A phenylalanine on a β-strand is the one aromatic ring in a patch otherwise formed by a loop and a short helix. The patch belongs to the target, an aminopeptidase P family N-terminal domain-containing protein from Vibrio parahaemolyticus, and the binder was a 74-residue minibinder. All structures and binding effects described here were predicted by computer, and none was measured in a laboratory.

Target sequence: HPTAFAGVDTENKLARIRSWLTENQVDSLLVSTLDDVMWTMNIRGGDTNYCPVSEAYLIVEQSLATLFIDKAKLPQDVERALTDQSVHIRHYNYVSQYLNQQCEGLSLAFSPTHTASLLVSSIERNVNLKPMACPVTAMKAIKNA

Starting binder: HHHHFTPDQLDAFFSQLIEEYEASGDAASADRVRRMRRRIRRLKRAGAGPMSNQQVGELFPDMIYAEHRALLAQ

Modelled complex:
Amino acid sequence: HPTAFAGVDTENKLARIRSWLTENQVDSLLVSTLDDVMWTMNIRGGDTNYCPVSEAYLIVEQSLATLFIDKAKLPQDVERALTDQSVHIRHYNYVSQYLNQQCEGLSLAFSPTHTASLLVSSIERNVNLKPMACPVTAMKAIKNA
Amino acid sequence: HHHHFTPDQLDAFFSQLIEEYEASGDAASADRVRRMRRRIRRLKRAGAGPMSNQQVGELFPDMIYAEHRALLAQ
Repeated sequence: HPTAFAGVDTENKLARIRSWLTENQVDSLLVSTLDDVMWTMNIRGGDTNYCPVSEAYLIVEQSLATLFIDKAKLPQDVERALTDQSVHIRHYNYVSQYLNQQCEGLSLAFSPTHTASLLVSSIERNVNLKPMACPVTAMKAIKNA
Repeated sequence: HHHHFTPDQLDAFFSQLIEEYEASGDAASADRVRRMRRRIRRLKRAGAGPMSNQQVGELFPDMIYAEHRALLAQ
């Protein structure tokens, strides 16, 4: 059953990221490459309605996962599948606001080699920024092997 | 010390990044930075003067955090 298997795979990927959060003593992870976001969410290139998604972010917390994406590019069935997996979807333009409001006083892991400087500069000083290699890269290598 | 960067300083920095990315085989990053270098060359021709750190971030939204930190460390 493809949809059930895709949902279980997403749940397993999020559980591994959450174990990583615990292991590294950080509260949240910002995933900032399109490839890593799409891989984590199990969104394939053919799943978009009109054109490829050009930008997306994913924020994974211990009990939340939030995808920031241009919602016009997500078909309704893909959006529903993500929502059924408890992935919250917000428009791409709200990622900075979300980080500043939801991560206040918390630590946020981000990749200094893959994250736009403009986004990082928009994050207020009350968010404890932790430059770290993104774990999704290693997860992808293991899964694809 | 306040960080302001002339167009010539940014051009040199982007040229260094391009060279490093090409040496490592990262053509996509080299092309991205080459577009930024083209933009600073256009701004210089239009008479742009020194730019603050904030202006650099706004004018070059494709700049990666590590690259921006490297610029500031010079």

The starting design met the target with a loop and the beginning of its fourth helix, reaching from target Phe110 to Val120. Every mutation below was made in the binder.

## Step 1: M63L and Y65I

Loop residue Met63 made a backbone hydrogen bond with target Ser117. Tyr65, in helix 4, lay against target Phe110, Pro112 and Val120 and bonded through its backbone to Thr115. Mutating both was expected to reduce affinity greatly, so the starting design remained the current lead. The variant could not be placed reliably. Losing the ring may have mattered, but this pair alone could not show that.

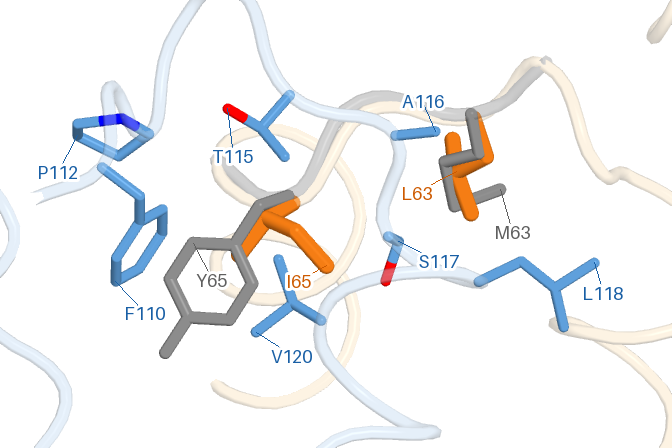
Y65I and M63L overlaid on the earlier pose near target Phe110, Pro112, Ser117 and Val120, with old side chains gray, new ones orange and target residues blue. Each close-up shows one of several predicted models, with close polar atoms joined by dashes; some don't hold up in repeat predictions, and the text doesn't count them.

## Step 2: M63L and A70R

This step changed Met63, with its backbone bond to target Ser117, and Ala70, a helix 4 residue with no lasting target contact. The variant ranked higher and became the current lead. Leu63 kept the bond and Arg70 found no partner, leaving the gain unexplained by contacts. The result did make Y65I the likelier cause of the loss in step 1.

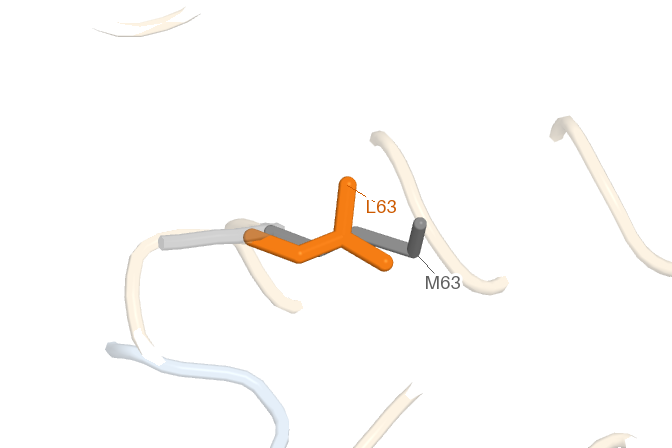
M63L, with no target residue near enough to draw.

## Step 3: D62Y, L63E and Y65S

Loop residue Asp62 had no regular target contact, Leu63 bonded to target Ser117, and Tyr65 covered the patch around target Phe110. The trio was predicted to be very harmful and was dropped. No dependable binding mode emerged. Serine is probably too small and polar to replace the ring, though the other mutations may have contributed.

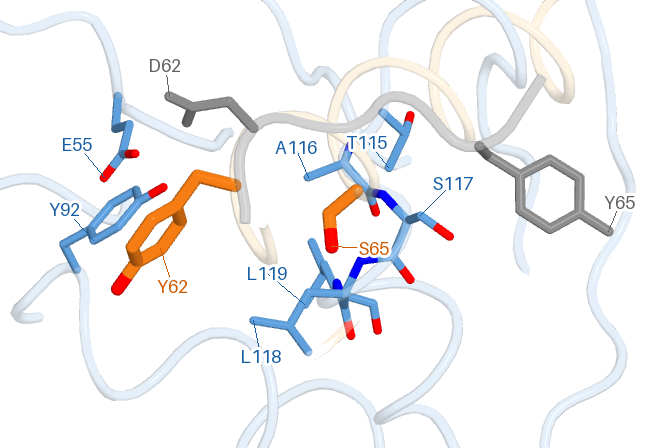
Y65S and D62Y overlaid on the earlier pose, with target residues including Glu55, Tyr92 and Thr115 to Leu119.

## Step 4: G57L

Gly57, in helix 3, only grazed target Leu118. Leucine here was expected to enhance affinity greatly, and it joined the current lead. The new side chain rested against target Ser117 and Leu118, probably burying nonpolar surface that glycine had left open. Leucine also favors helices more than glycine does.

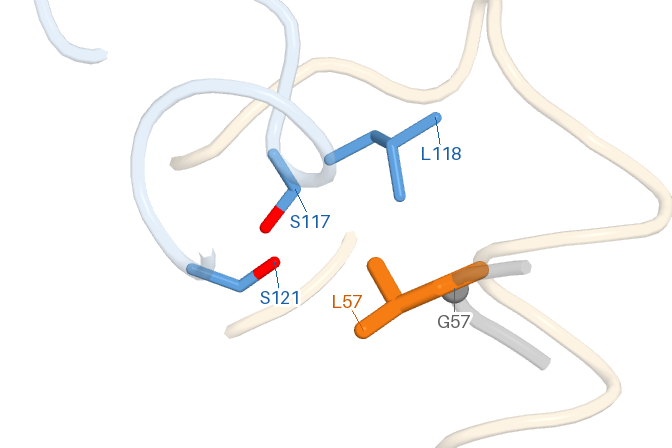
G57L beside target Ser117, Leu118 and Ser121.

## Step 5: P7H, P50K and I64T

Neither Pro7 in helix 1 nor Pro50 in strand 2 held a target contact, while loop residue Ile64 leaned on target Thr113, His114 and Thr115. Together the mutations were predicted to be helpful, and all were carried forward. Thr64 touched only Thr113, but binder Tyr65 gained a backbone hydrogen bond with target Pro112. His7 and Lys50 made no steady contacts. The backbone may have settled closer to the target loop, although no single mutation could be credited.

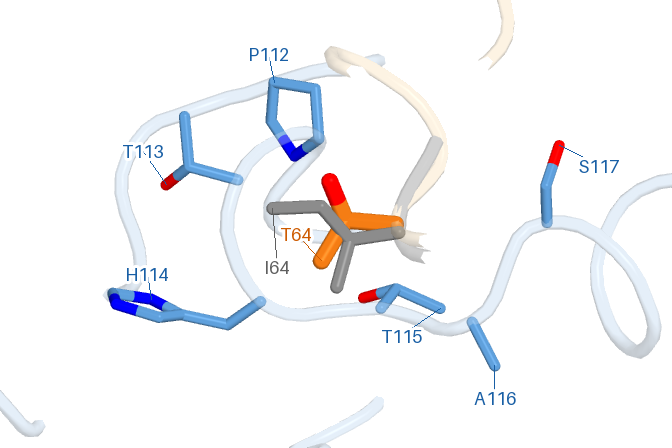
I64T beside the target stretch from Pro112 to Ser117.

## Step 6: R69Q

Arg69 sat in helix 4 without a persistent target contact. Glutamine was predicted to be harmless but no better, so the current lead kept arginine. Gln69 was equally unengaged, suggesting that the charge here mattered little.

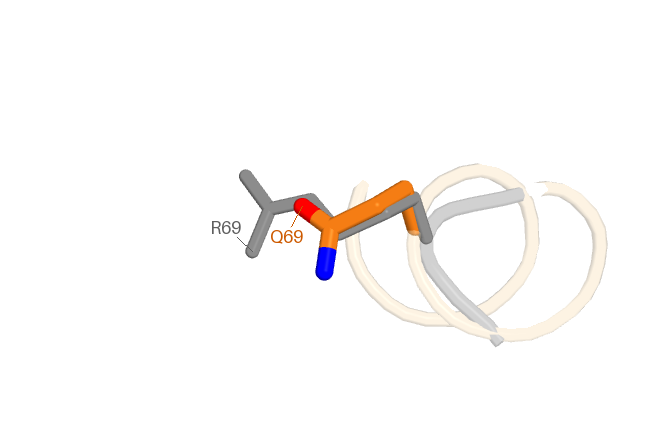
R69Q, with no target residue within drawing range.

## Step 7: P61A and L63F

In the loop, Pro61 brushed target Ala116 and Leu118, and Leu63 made its backbone bond to target Ser117. The double mutant ranked lower and was set aside. Ala61 brushed only Ala116, while Phe63 preserved the bond. A looser loop or an awkwardly bulky ring could each have been responsible.

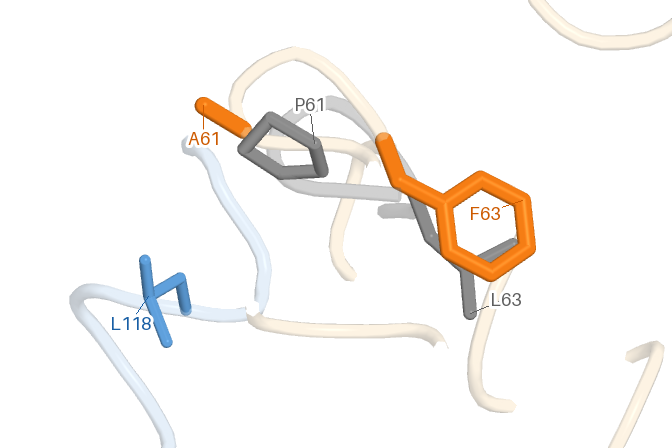
L63F and P61A with target Leu118.

## Step 8: P61F

Pro61, in light contact with target Ala116 and Leu118, was now mutated alone. This was expected to reduce affinity, and proline stayed. Phe61 did press against Leu118, so a firmer contact was not enough. Both variants lacking Pro61 fell behind, consistent with its rigid ring helping to shape the loop.

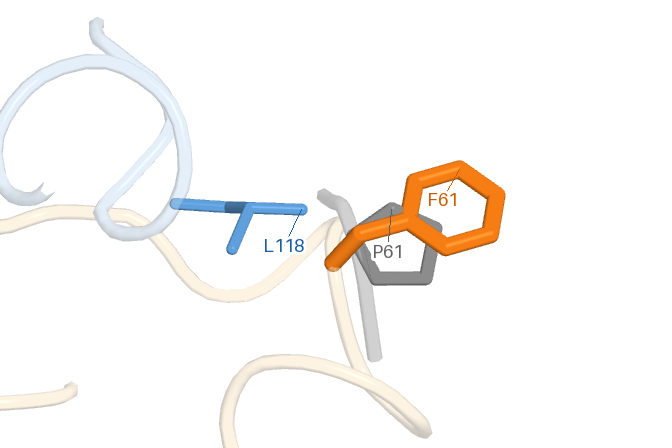
P61F next to target Leu118.

## Step 9: Y65L

Tyr65 lay on target Phe110, Pro112 and Val120, with backbone bonds to Pro112 and Thr115. With leucine in its place the design ranked far lower, and the current lead was unchanged. Leu65 retained all those contacts and even reached target Ser117. The likely difference was in fit, since a branched aliphatic group cannot offer the broad, flat face that an aromatic ring presents to phenylalanine and proline.

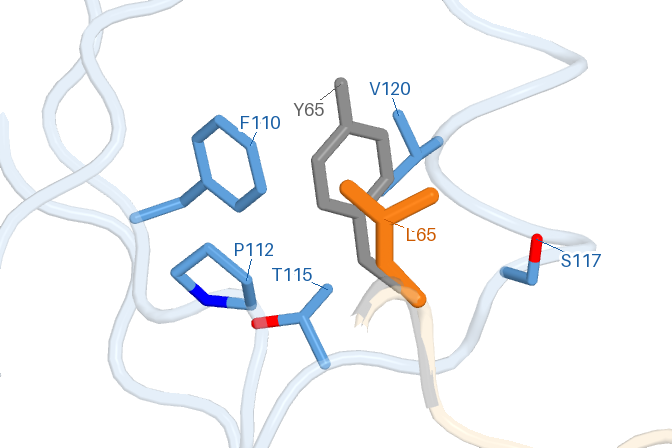
Y65L among target Phe110, Pro112, Thr115, Ser117 and Val120.

## Step 10: L10I

Leu10, in helix 1, had no stable contact with the target. Its isomer isoleucine left the ranking essentially unchanged and was not adopted. Ile10 made no contact either, as might be expected of a conservative swap outside the interface.

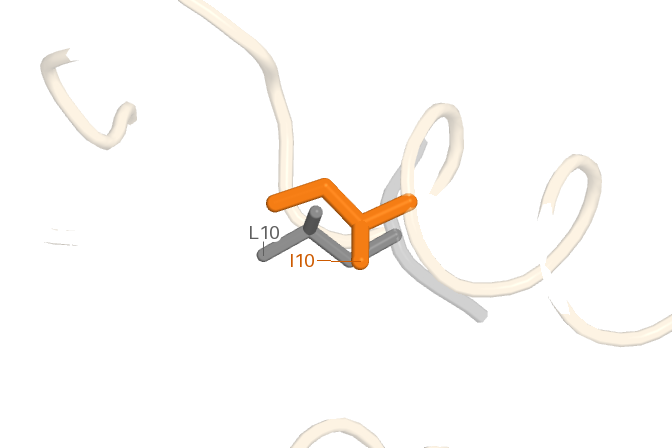
L10I, with no target residue close enough to show.

## Step 11: Y65K

Lysine replaced Tyr65, whose ring met target Phe110, Pro112 and Val120. A large loss of affinity was predicted, and tyrosine was retained. The model gave no trustworthy placement for this variant. A flexible, charged side chain is probably a poor match for three nonpolar neighbors.

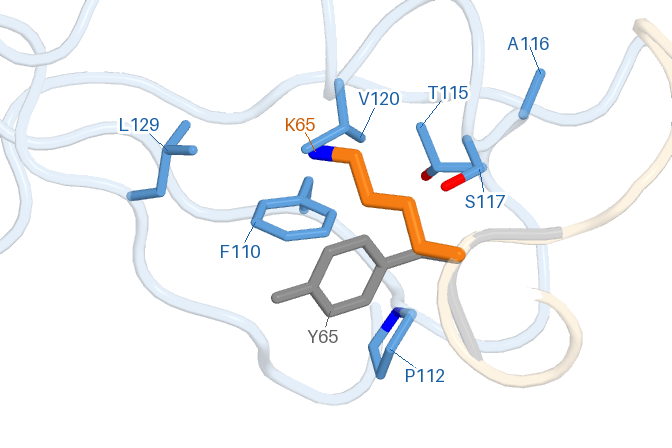
Y65K overlaid on the earlier pose, with target residues including Phe110, Pro112, Val120 and Leu129.

## Step 12: T6H, L57A and L63M

Thr6, in strand 1, made no steady target contact. Leu57 rested on target Ser117 and Leu118, and Leu63 bonded to Ser117. The combination was predicted to be strongly harmful and was discarded. Ala57 only skimmed Leu118, much as glycine had, while Met63 kept the backbone bond and His6 gained no contact. Given step 4, lost packing at position 57 was the likeliest cause, though it was not isolated here.

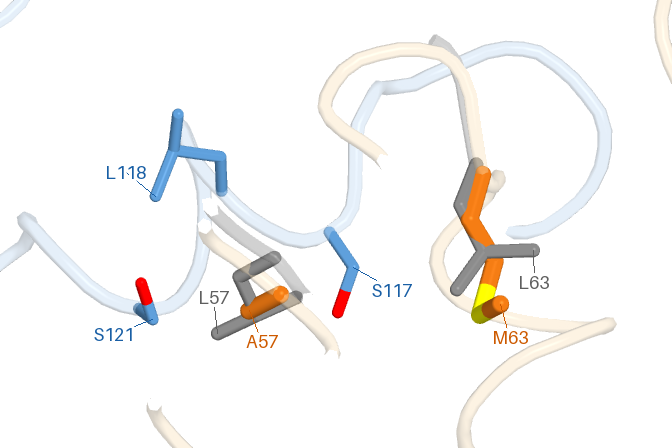
L63M and L57A with target Ser117, Leu118 and Ser121.

## Step 13: L10I, L59N and D62L

None of the old residues, Leu10 in helix 1, Leu59 in helix 3 or Asp62 in the loop, engaged the target consistently. Changing all three was expected to enhance affinity, making this variant the current lead. The replacements formed no steady contacts, so the interface offered no explanation. Because L10I alone had been neutral, the benefit may have come from the other mutations or from the combination.

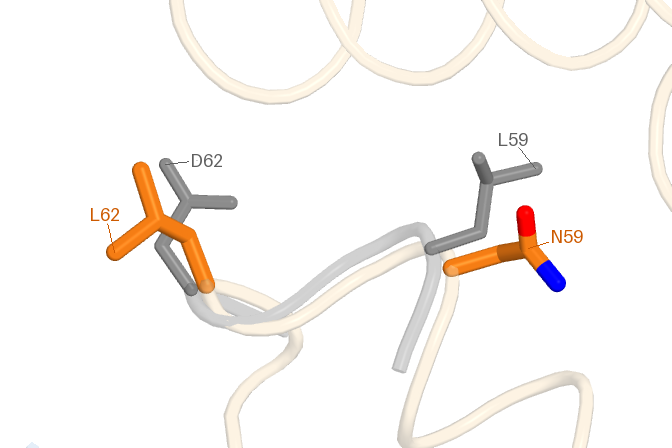
D62L and L59N, with no target residue near enough to appear.

## Step 14: T64H, Y65V and H68T

Thr64 touched target Thr113, and Tyr65 spanned target Phe110, Pro112 and Val120. His68, in helix 4, both lay against target Ser117 and hydrogen-bonded to it. The triple mutant ranked far lower and was not kept. Its position on the target was uncertain. Losing Tyr65 might have been sufficient, so little could be learned about positions 64 and 68.

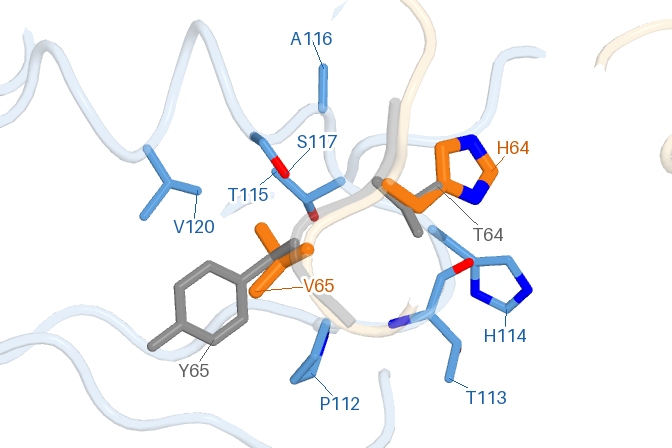
Y65V and T64H overlaid on the earlier pose, with target Pro112 to Ser117 and Val120.

## Step 15: Y65N

Asparagine took the place of Tyr65 on target Phe110, Pro112 and Val120. It was expected to reduce affinity sharply, and the current lead stood. Asn65 kept those neighbors and both backbone bonds, and added packing and a hydrogen bond with target Ser117. The extra bond apparently could not make up for the ring's nonpolar surface.

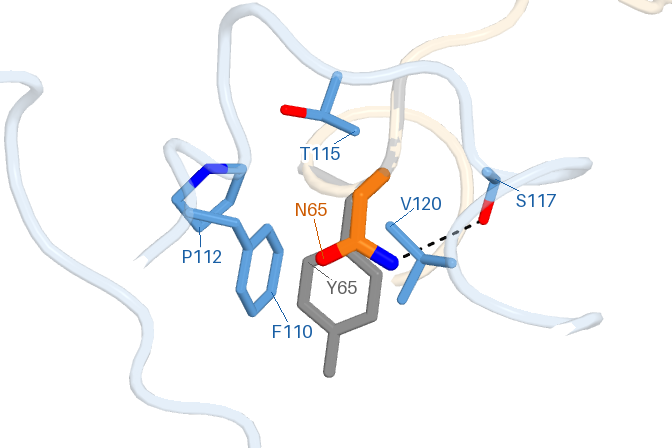
Y65N among target Phe110, Pro112, Thr115, Ser117 and Val120.

## Step 16: L63A

Leu63 held target Ser117 through a backbone hydrogen bond. Shortening it to alanine was predicted to be harmful, so leucine remained. The bond survived, and the contacts did not account for the loss. Leucine may support the binder's own loop.

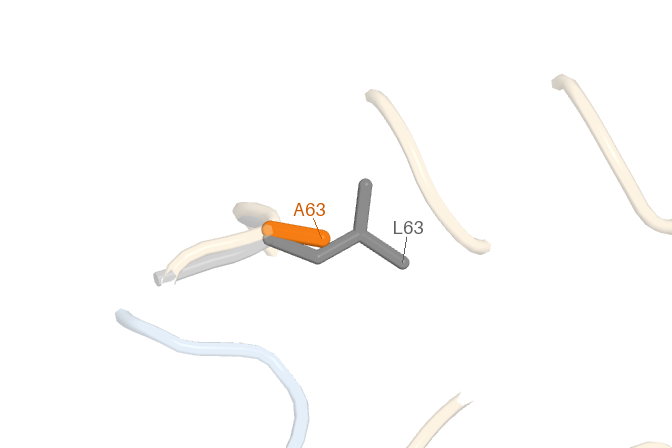
L63A, with no target residue close enough to draw.

## What this target wants from a binder

The best design came from step 13 and ranked far higher than the start, with a confidently predicted interface. It carried P7H, L10I, P50K, G57L, L59N, D62L, M63L, I64T and A70R.

Final binder: HHHHFTHDQIDAFFSQLIEEYEASGDAASADRVRRMRRRIRRLKRAGAGKMSNQQVLENFPLLTYAEHRRLLAQ

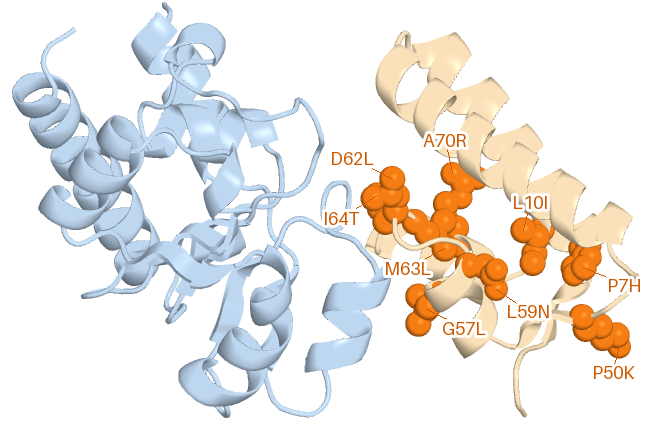
The whole final complex, with the target pale blue, the binder pale orange and side chains that differ from the start as orange spheres.

The predictions favored two anchors on the binder: Tyr65 against target Phe110, Pro112 and Val120, and a substantial nonpolar side chain, Leu57, against target Ser117 and Leu118. Aliphatic, polar and charged replacements for Tyr65 all ranked far lower, though no other aromatic residue was tried.

Around these anchors, the backbones of binder Leu63, Tyr65 and Ala66 bonded to target Ser117, Thr115 and Pro112. Binder Thr64 and Ala66 packed on target Thr113, and binder His68 added a hydrogen bond to Ser117, although these three side chains were never tested individually. The predictions also favored proline at position 61 and leucine over alanine at 63, perhaps to hold the loop's shape. They argued against removing the ring at 65, leaving a small residue at 57, or assuming that an added contact will raise predicted affinity.